Scientist: The target is a STAS domain-containing protein from Streptomyces: MSDLRLSSSPPQEAGLEVAVAPGPRSGTVQVVVSGEIDLDNAVFLRRVLLTALVSHRGTLLVDLDRVAFCDCAGLNTLLAARCAALRAGRGLRITAAGRRVERLLDLTGTRSLFM

The starting nanobody, numbered sequentially along its chain, is: QVQLVESGGGMVQPGGSLRLSCAASGFTFSKVDMSWVRRAPGKGPEWVSTINPSGSTTSYADSVKGRFTISRDNAKNTLYLQMNSLKPEDTALYYCTANMRYSDDGSKYRATYWGQGTQVTVSS

A model of the two together, with the target as the first chain:
Amino acid sequence: MSDLRLSSSPPQEAGLEVAVAPGPRSGTVQVVVSGEIDLDNAVFLRRVLLTALVSHRGTLLVDLDRVAFCDCAGLNTLLAARCAALRAGRGLRITAAGRRVERLLDLTGTRSLFM
Amino acid sequence: QVQLVESGGGMVQPGGSLRLSCAASGFTFSKVDMSWVRRAPGKGPEWVSTINPSGSTTSYADSVKGRFTISRDNAKNTLYLQMNSLKPEDTALYYCTANMRYSDDGSKYRATYWGQGTQVTVSS
């Protein structure tokens, strides 16, 4: 369950792909994001994160290792999802991040919010 | 809330058959592409088969063509995988997935939801 990325698949057309699965432990849900997060897809990502929160009733474990780009709209989406998770008695953690996301978290001082 | 619950796995001898089921709830099943994905020991996930919302279009990985049949019953919100002529290399944890799209241009963004999986073991 820790690796949700497919070794083979039908033809891909998506610019942003999100996989949602039960997490490795009870009370968690794993969310794996691939591609680029920006203003164009921030609403879509927010909808997926909120759906995952409701559907699995658990703390969101968000893997951003394959996210090549994330801007402030993407960060605001993650912060909003975290707020929703906390209101539900859960949380949101970023379990992995690529270079660009790590830099954004450092520059904005928000890394500790996602630990 | 989206739920996918797989069942029907078990231990069988080579050449045997199994039928997997996936009970779906929390979304409009009849409007969603469904797939089976498997994870063999020590390997990453491998796509097995996909079926469109109406059930009219199916596709299969080369490794299972002619042996596996995907189907769905939209009245029962259930996805199936009939597995015949099973081989030891079919041993894996089999997952049901729901592939949802969220874009006016049809395919720009995709969310995939996974169940917990059901174990299939093929050994003599």

Colleague: Every structure and effect discussed here is computed, not measured.

Scientist: What is the expected outcome of T112→Y in the binder's CDR3, where threonine has no reliable contacts?

Colleague: Probably diminished binding. Neither version docks convincingly, so contacts offer no explanation.

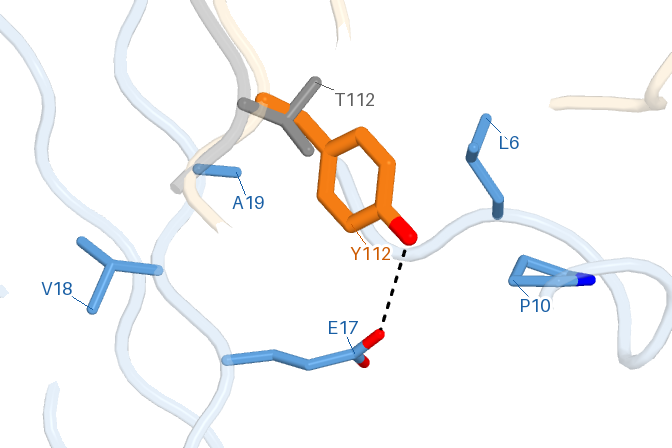
T112→Y near target E17, V18 and A19, with the old side chain gray, the new orange and target residues blue. Each close-up shows one of several predicted models, with close polar atoms joined by dashes; the discussion ignores those that don't recur across predictions.

Scientist: Neighboring A111 also lacks defined partners. How does A111→Y alter the interaction?

Colleague: Predicted binding is about the same, although tyrosine settles against target V18, F44 and V48. The start remains the parent, the design we build on.

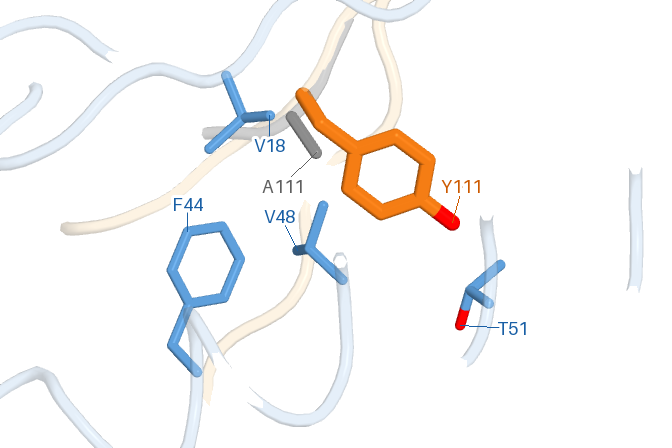
A111→Y beside target V18, F44 and V48.

Scientist: Should I prioritize A111→F, replacing that same alanine?

Colleague: Yes, predicted binding rises, and this becomes the parent. Phenylalanine meets target V20, F44, V48 and T51, a largely nonpolar patch that probably prefers a ring without tyrosine's hydroxyl.

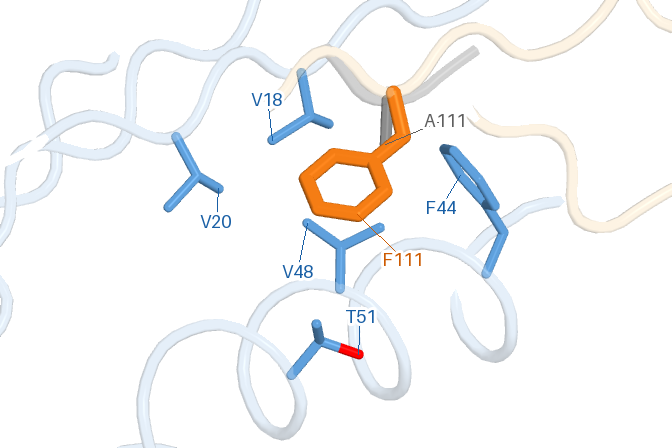
A111→F among target V20, F44, V48 and T51.

Scientist: Up, down or flat after S59→G + Y102→G? S59 in CDR2 has no stable partner; Y102 in CDR3 touches target F44, R47 and V48 and hydrogen-bonds to T51.

Colleague: Far down in the prediction, with no settled placement. Losing the ring is a plausible cause, but neither swap is isolated.

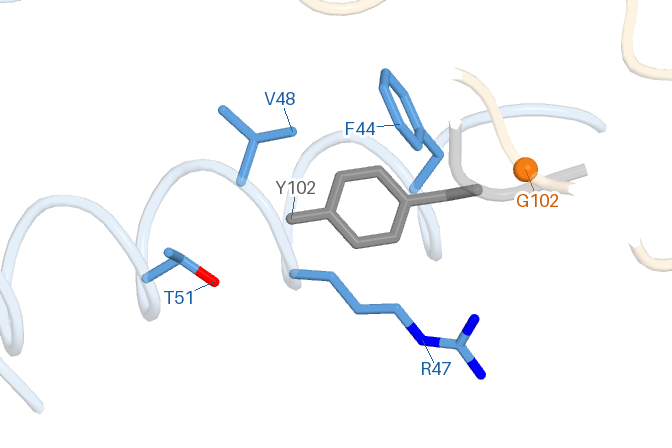
Y102→G near target F44, R47, V48 and T51.

Scientist: T112 now makes backbone hydrogen bonds with target V18 and V20. What should I expect from T112→Y on this parent?

Colleague: Probably weaker binding. Docking becomes uncertain, perhaps because the ring disturbs that strand pairing in this setting.

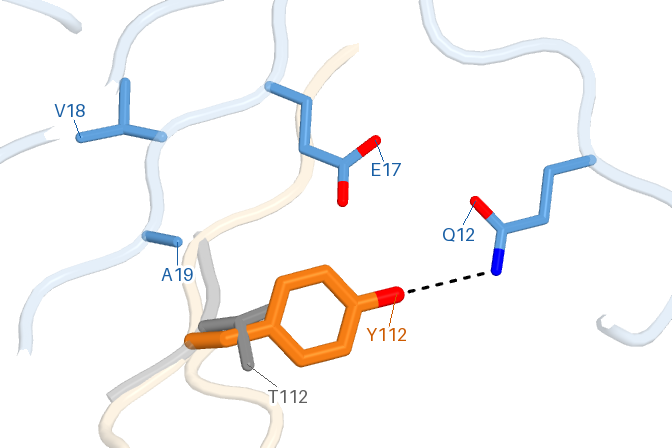
T112→Y beside target Q12, E17, V18 and A19.

Scientist: How does Y109→L + T112→W affect the interaction? T112 pairs with that strand, while Y109 in CDR3 rests on target N41 and F44 and hydrogen-bonds to D40's backbone.

Colleague: The modelled interaction is greatly diminished, with no dependable pose. Leucine cannot supply tyrosine's hydroxyl bond, though tryptophan's bulk may also matter.

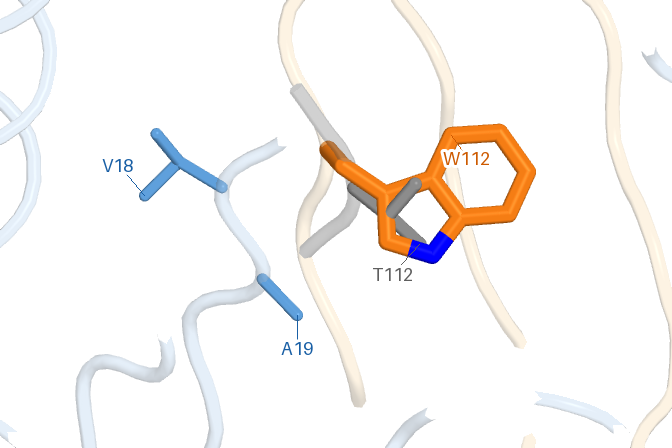
T112→W overlaid on the parent's pose, near target V18 and A19.

Scientist: Is R101→F + Y113→L, both in CDR3, worth prioritizing? R101 has no consistent contact, and Y113 touches target V20 and S55.

Colleague: Yes, predicted binding rises greatly, and both swaps carry forward. The binder shifts: F101 lies against target P10 and P11 and pairs backbones with S7, while L113 keeps V20. Binder V32 and M100 gain target L6, and binder Y95 gains P22, though contacts with target D3, S8 and L16's backbone go. Aromatic rings suit proline surfaces, which may help, but this step cannot divide the credit.

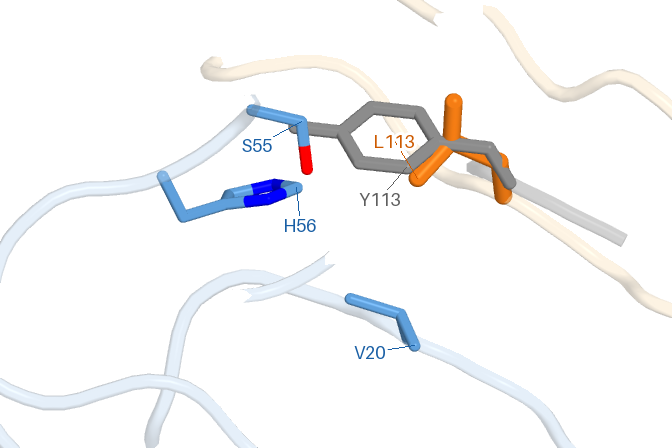
Y113→L beside target V20, S55 and H56.

Scientist: K108 in CDR3 touches target P11 and A14 and pairs backbones with G15. Up, down or flat after K108→H?

Colleague: Sharply down, as modelled. The binder has no convincing placement, leaving the cause unclear.

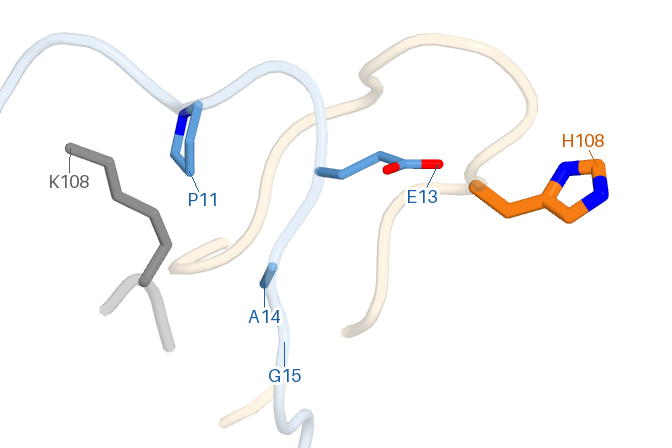
K108→H overlaid on the parent's pose, near target P11, A14 and G15.

Scientist: What is expected from F101→G + Y109→F? F101 holds target S7, P10 and P11; Y109 touches L4, L16, N41 and F44 and bonds to D40.

Colleague: Probably much weaker binding, and the docking is unresolved. Glycine removes a ring and loosens the loop, while phenylalanine removes a hydroxyl. Either could be responsible.

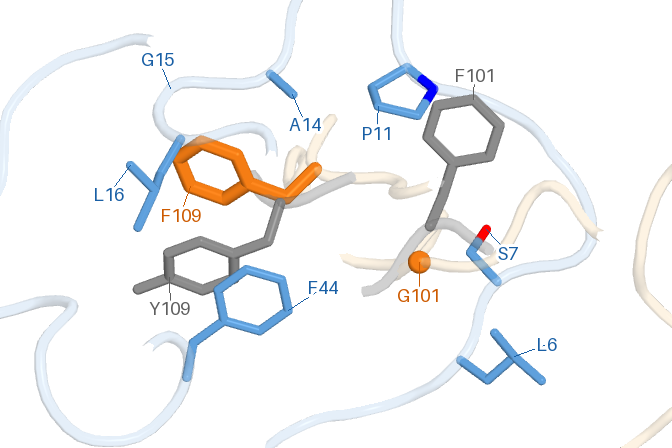
F101→G + Y109→F overlaid on the parent's pose, near target S7, P11, L16 and F44.

Scientist: Y102 now sits against target L4, R5, L6 and F44, and L113 against V20. How does Y102→R + L113→V change the interaction?

Colleague: It is predicted to weaken. In a shifted pose, R102 finds no lasting partner, V113 meets target H56, and the binder's N-terminus moves from target V54 to S55 and R57. A charged side chain probably suits tyrosine's largely hydrophobic site poorly.

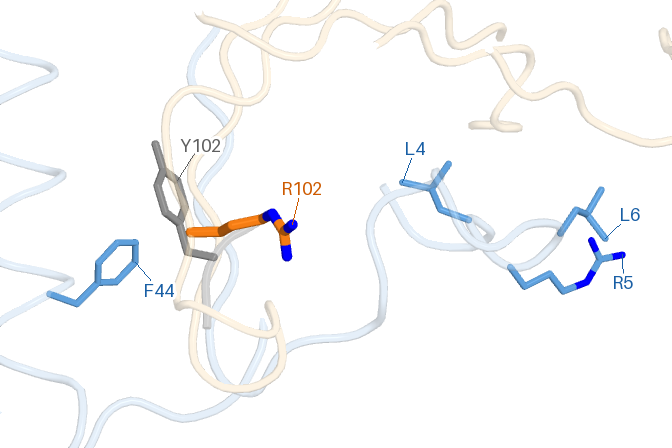
Y102→R near target L4, R5, L6 and F44.

Scientist: Should I prioritize Y102→I + Y109→K, replacing both tyrosines that touch target L4 and F44?

Colleague: No, predicted binding falls steeply. The binder moves, leaving I102 on target R47 and K109 on N41 and F44 without the D40 bond. Binder V32 and M100 lose target L6, suggesting that one or both rings help hold the target's N-terminal segment.

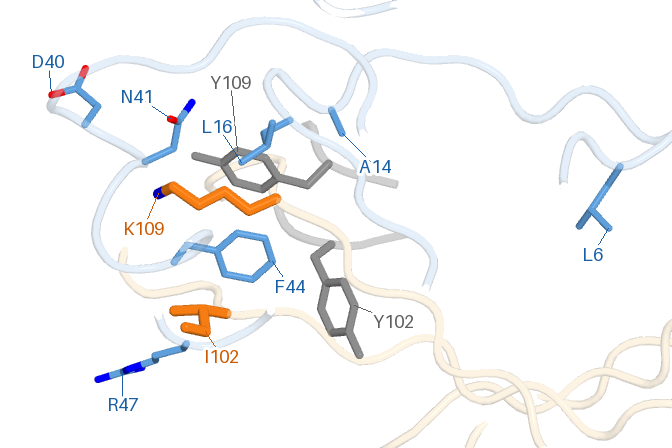
Y102→I + Y109→K near target D40, N41, F44 and R47.

Scientist: Up, down or flat for Y102→H + S103→D? Y102 lies along that segment, and S103 pairs backbones with target R5.

Colleague: Far down, by prediction. The pose changes, H102 has no stable contact, and D103 only grazes target R100. A smaller, more polar ring or the added charge may unsettle the pairing.

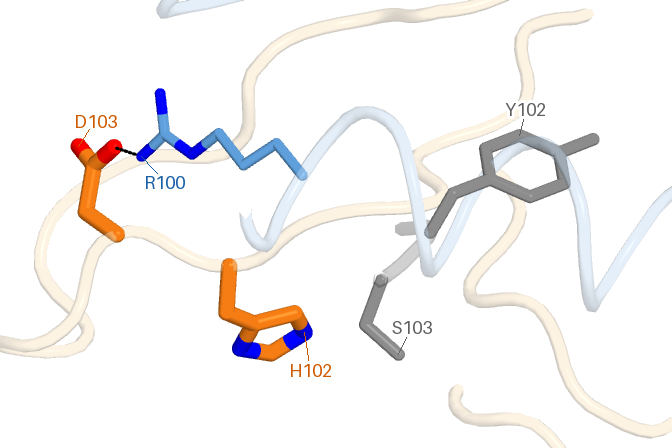
Y102→H + S103→D near target R100, with the parent overlaid on the variant's pose.

Scientist: What is the likely outcome of F101→R + F111→V? F101 covers target P10 and P11; F111 covers V20, F44, V48 and T51.

Colleague: Probably diminished binding. R101 keeps the backbone bond to target S7 but loses the prolines, and V111 reaches only F44 and V48. Reduced nonpolar contact at either site could explain it.

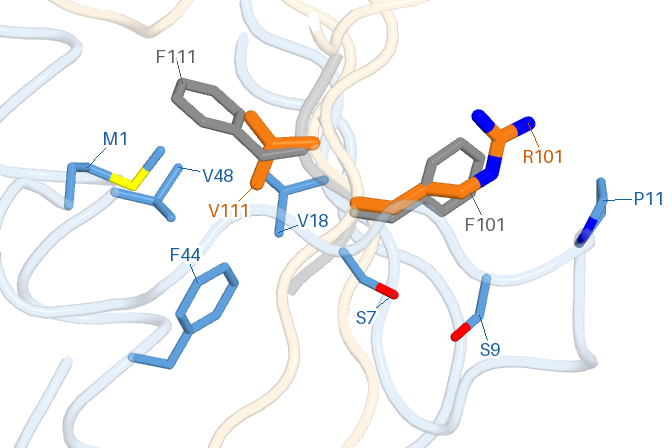
F101→R + F111→V near target S7, P11, F44 and V48.

Scientist: How does K31→N + Y102→I alter things? K31 in CDR1 touches target L6 and S8, and Y102 touches L4, R5, L6 and F44.

Colleague: The computed interaction is much weaker. The binder repositions, and neither new residue holds a contact. Every step replacing Y102 fares worse, which implicates that tyrosine, although each includes a second swap.

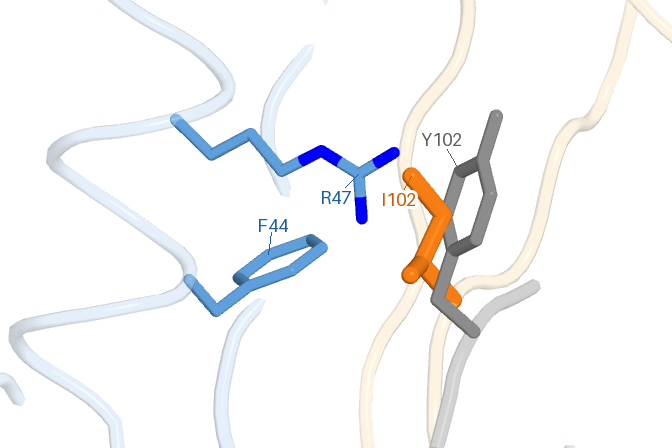
Y102→I near target F44 and R47, with the parent overlaid on the variant's pose.

Scientist: Does K108→H + T112→Y deserve priority? K108 contacts target P11, A14 and G15; T112 touches A19 and pairs with V18 and V20.

Colleague: Yes, predicted binding rises, making this the parent. H108 keeps target P11 and G15, while Y112 keeps threonine's contacts and adds E17. Between them, binder R110 gains target A14 and hydrogen bonds to the backbones of P11 and Q12. Separately, K108→H hurts the same parent and T112→Y hurts earlier ones, so the benefit seems to depend on context, perhaps through reseating the loop.

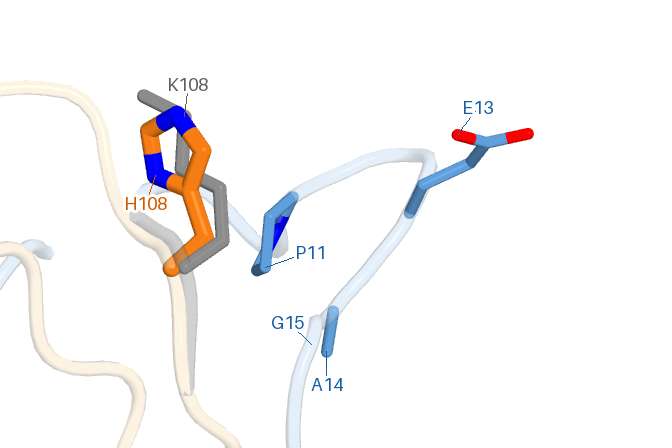
K108→H beside target P11, E13, A14 and G15.

Scientist: Up, down or flat with F111→V alone? The ring still touches target V20, F44, V48 and T51.

Colleague: Far down in the prediction. Valine keeps target F44 and V48 but misses V20 and T51, and binder R110 loses P11 and A14. Valine is probably too short to span the patch.

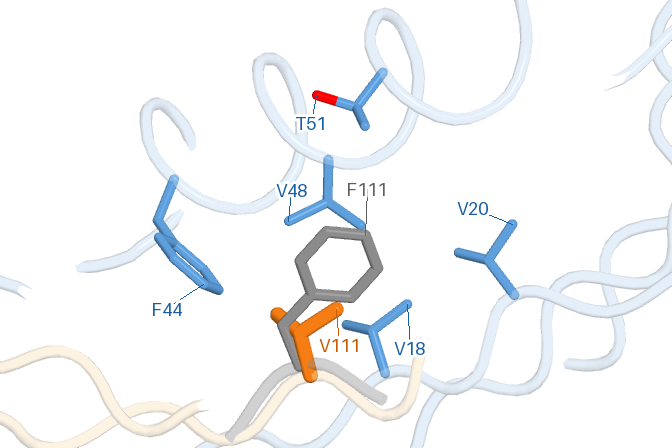
F111→V among target V20, F44, V48 and T51.

Scientist: What do you expect from Y112→W + L113→Q? Y112 runs along target E17 through V20, and L113 touches V20.

Colleague: Probably greatly diminished binding, with no reliable docking. Tryptophan may crowd the strand, or polar glutamine may suit the valine poorly.

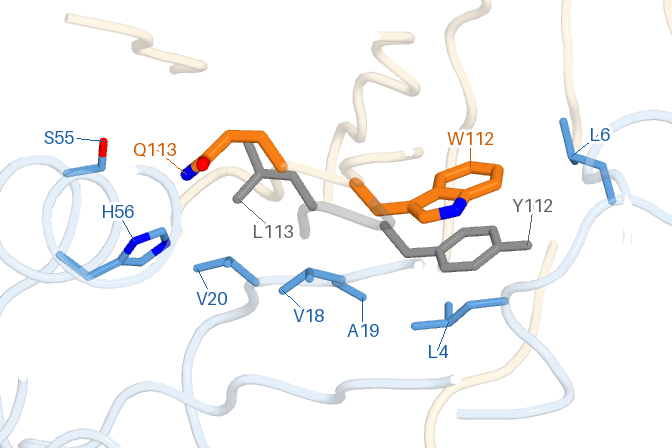
Y112→W + L113→Q near target V18, A19, V20 and H56.

Scientist: Which design comes out best overall?

Colleague: The one carrying R101→F + K108→H + A111→F + T112→Y + Y113→L, with a confidently modelled interface and far better predicted binding than the start: QVQLVESGGGMVQPGGSLRLSCAASGFTFSKVDMSWVRRAPGKGPEWVSTINPSGSTTSYADSVKGRFTISRDNAKNTLYLQMNSLKPEDTALYYCTANMFYSDDGSHYRFYLWGQGTQVTVSS

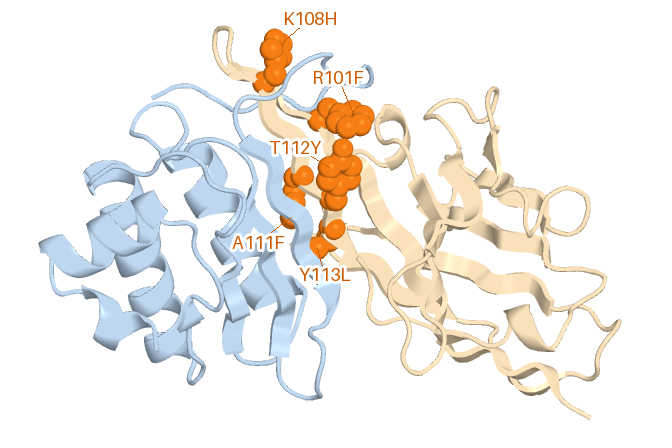
The final complex, with the target pale blue, the binder pale orange and side chains that differ from the start as orange spheres.

Scientist: What does this target want from a binder?

Colleague: The predictions favor backbone pairing along two stretches: binder 101 and 103 with target S7 and R5, and binder 108, 110, 112 and 114 along target G15 to V20. Binder R110 adds a salt bridge to target E17.

Around that pairing, they favor aromatic side chains: F111 across the hydrophobic patch between the target's strand and helix, Y102 and Y109 against target L4 and F44, and F101 on the prolines. The evidence is cleanest for F111, since the others change only in pairs. Leucine at 113 appears to suit target V20, and H108 and Y112 are favored together.

They argue against shrinking F111, trading those rings for small or charged residues, introducing H108 or Y112 alone, and, less certainly, putting tryptophan at 112.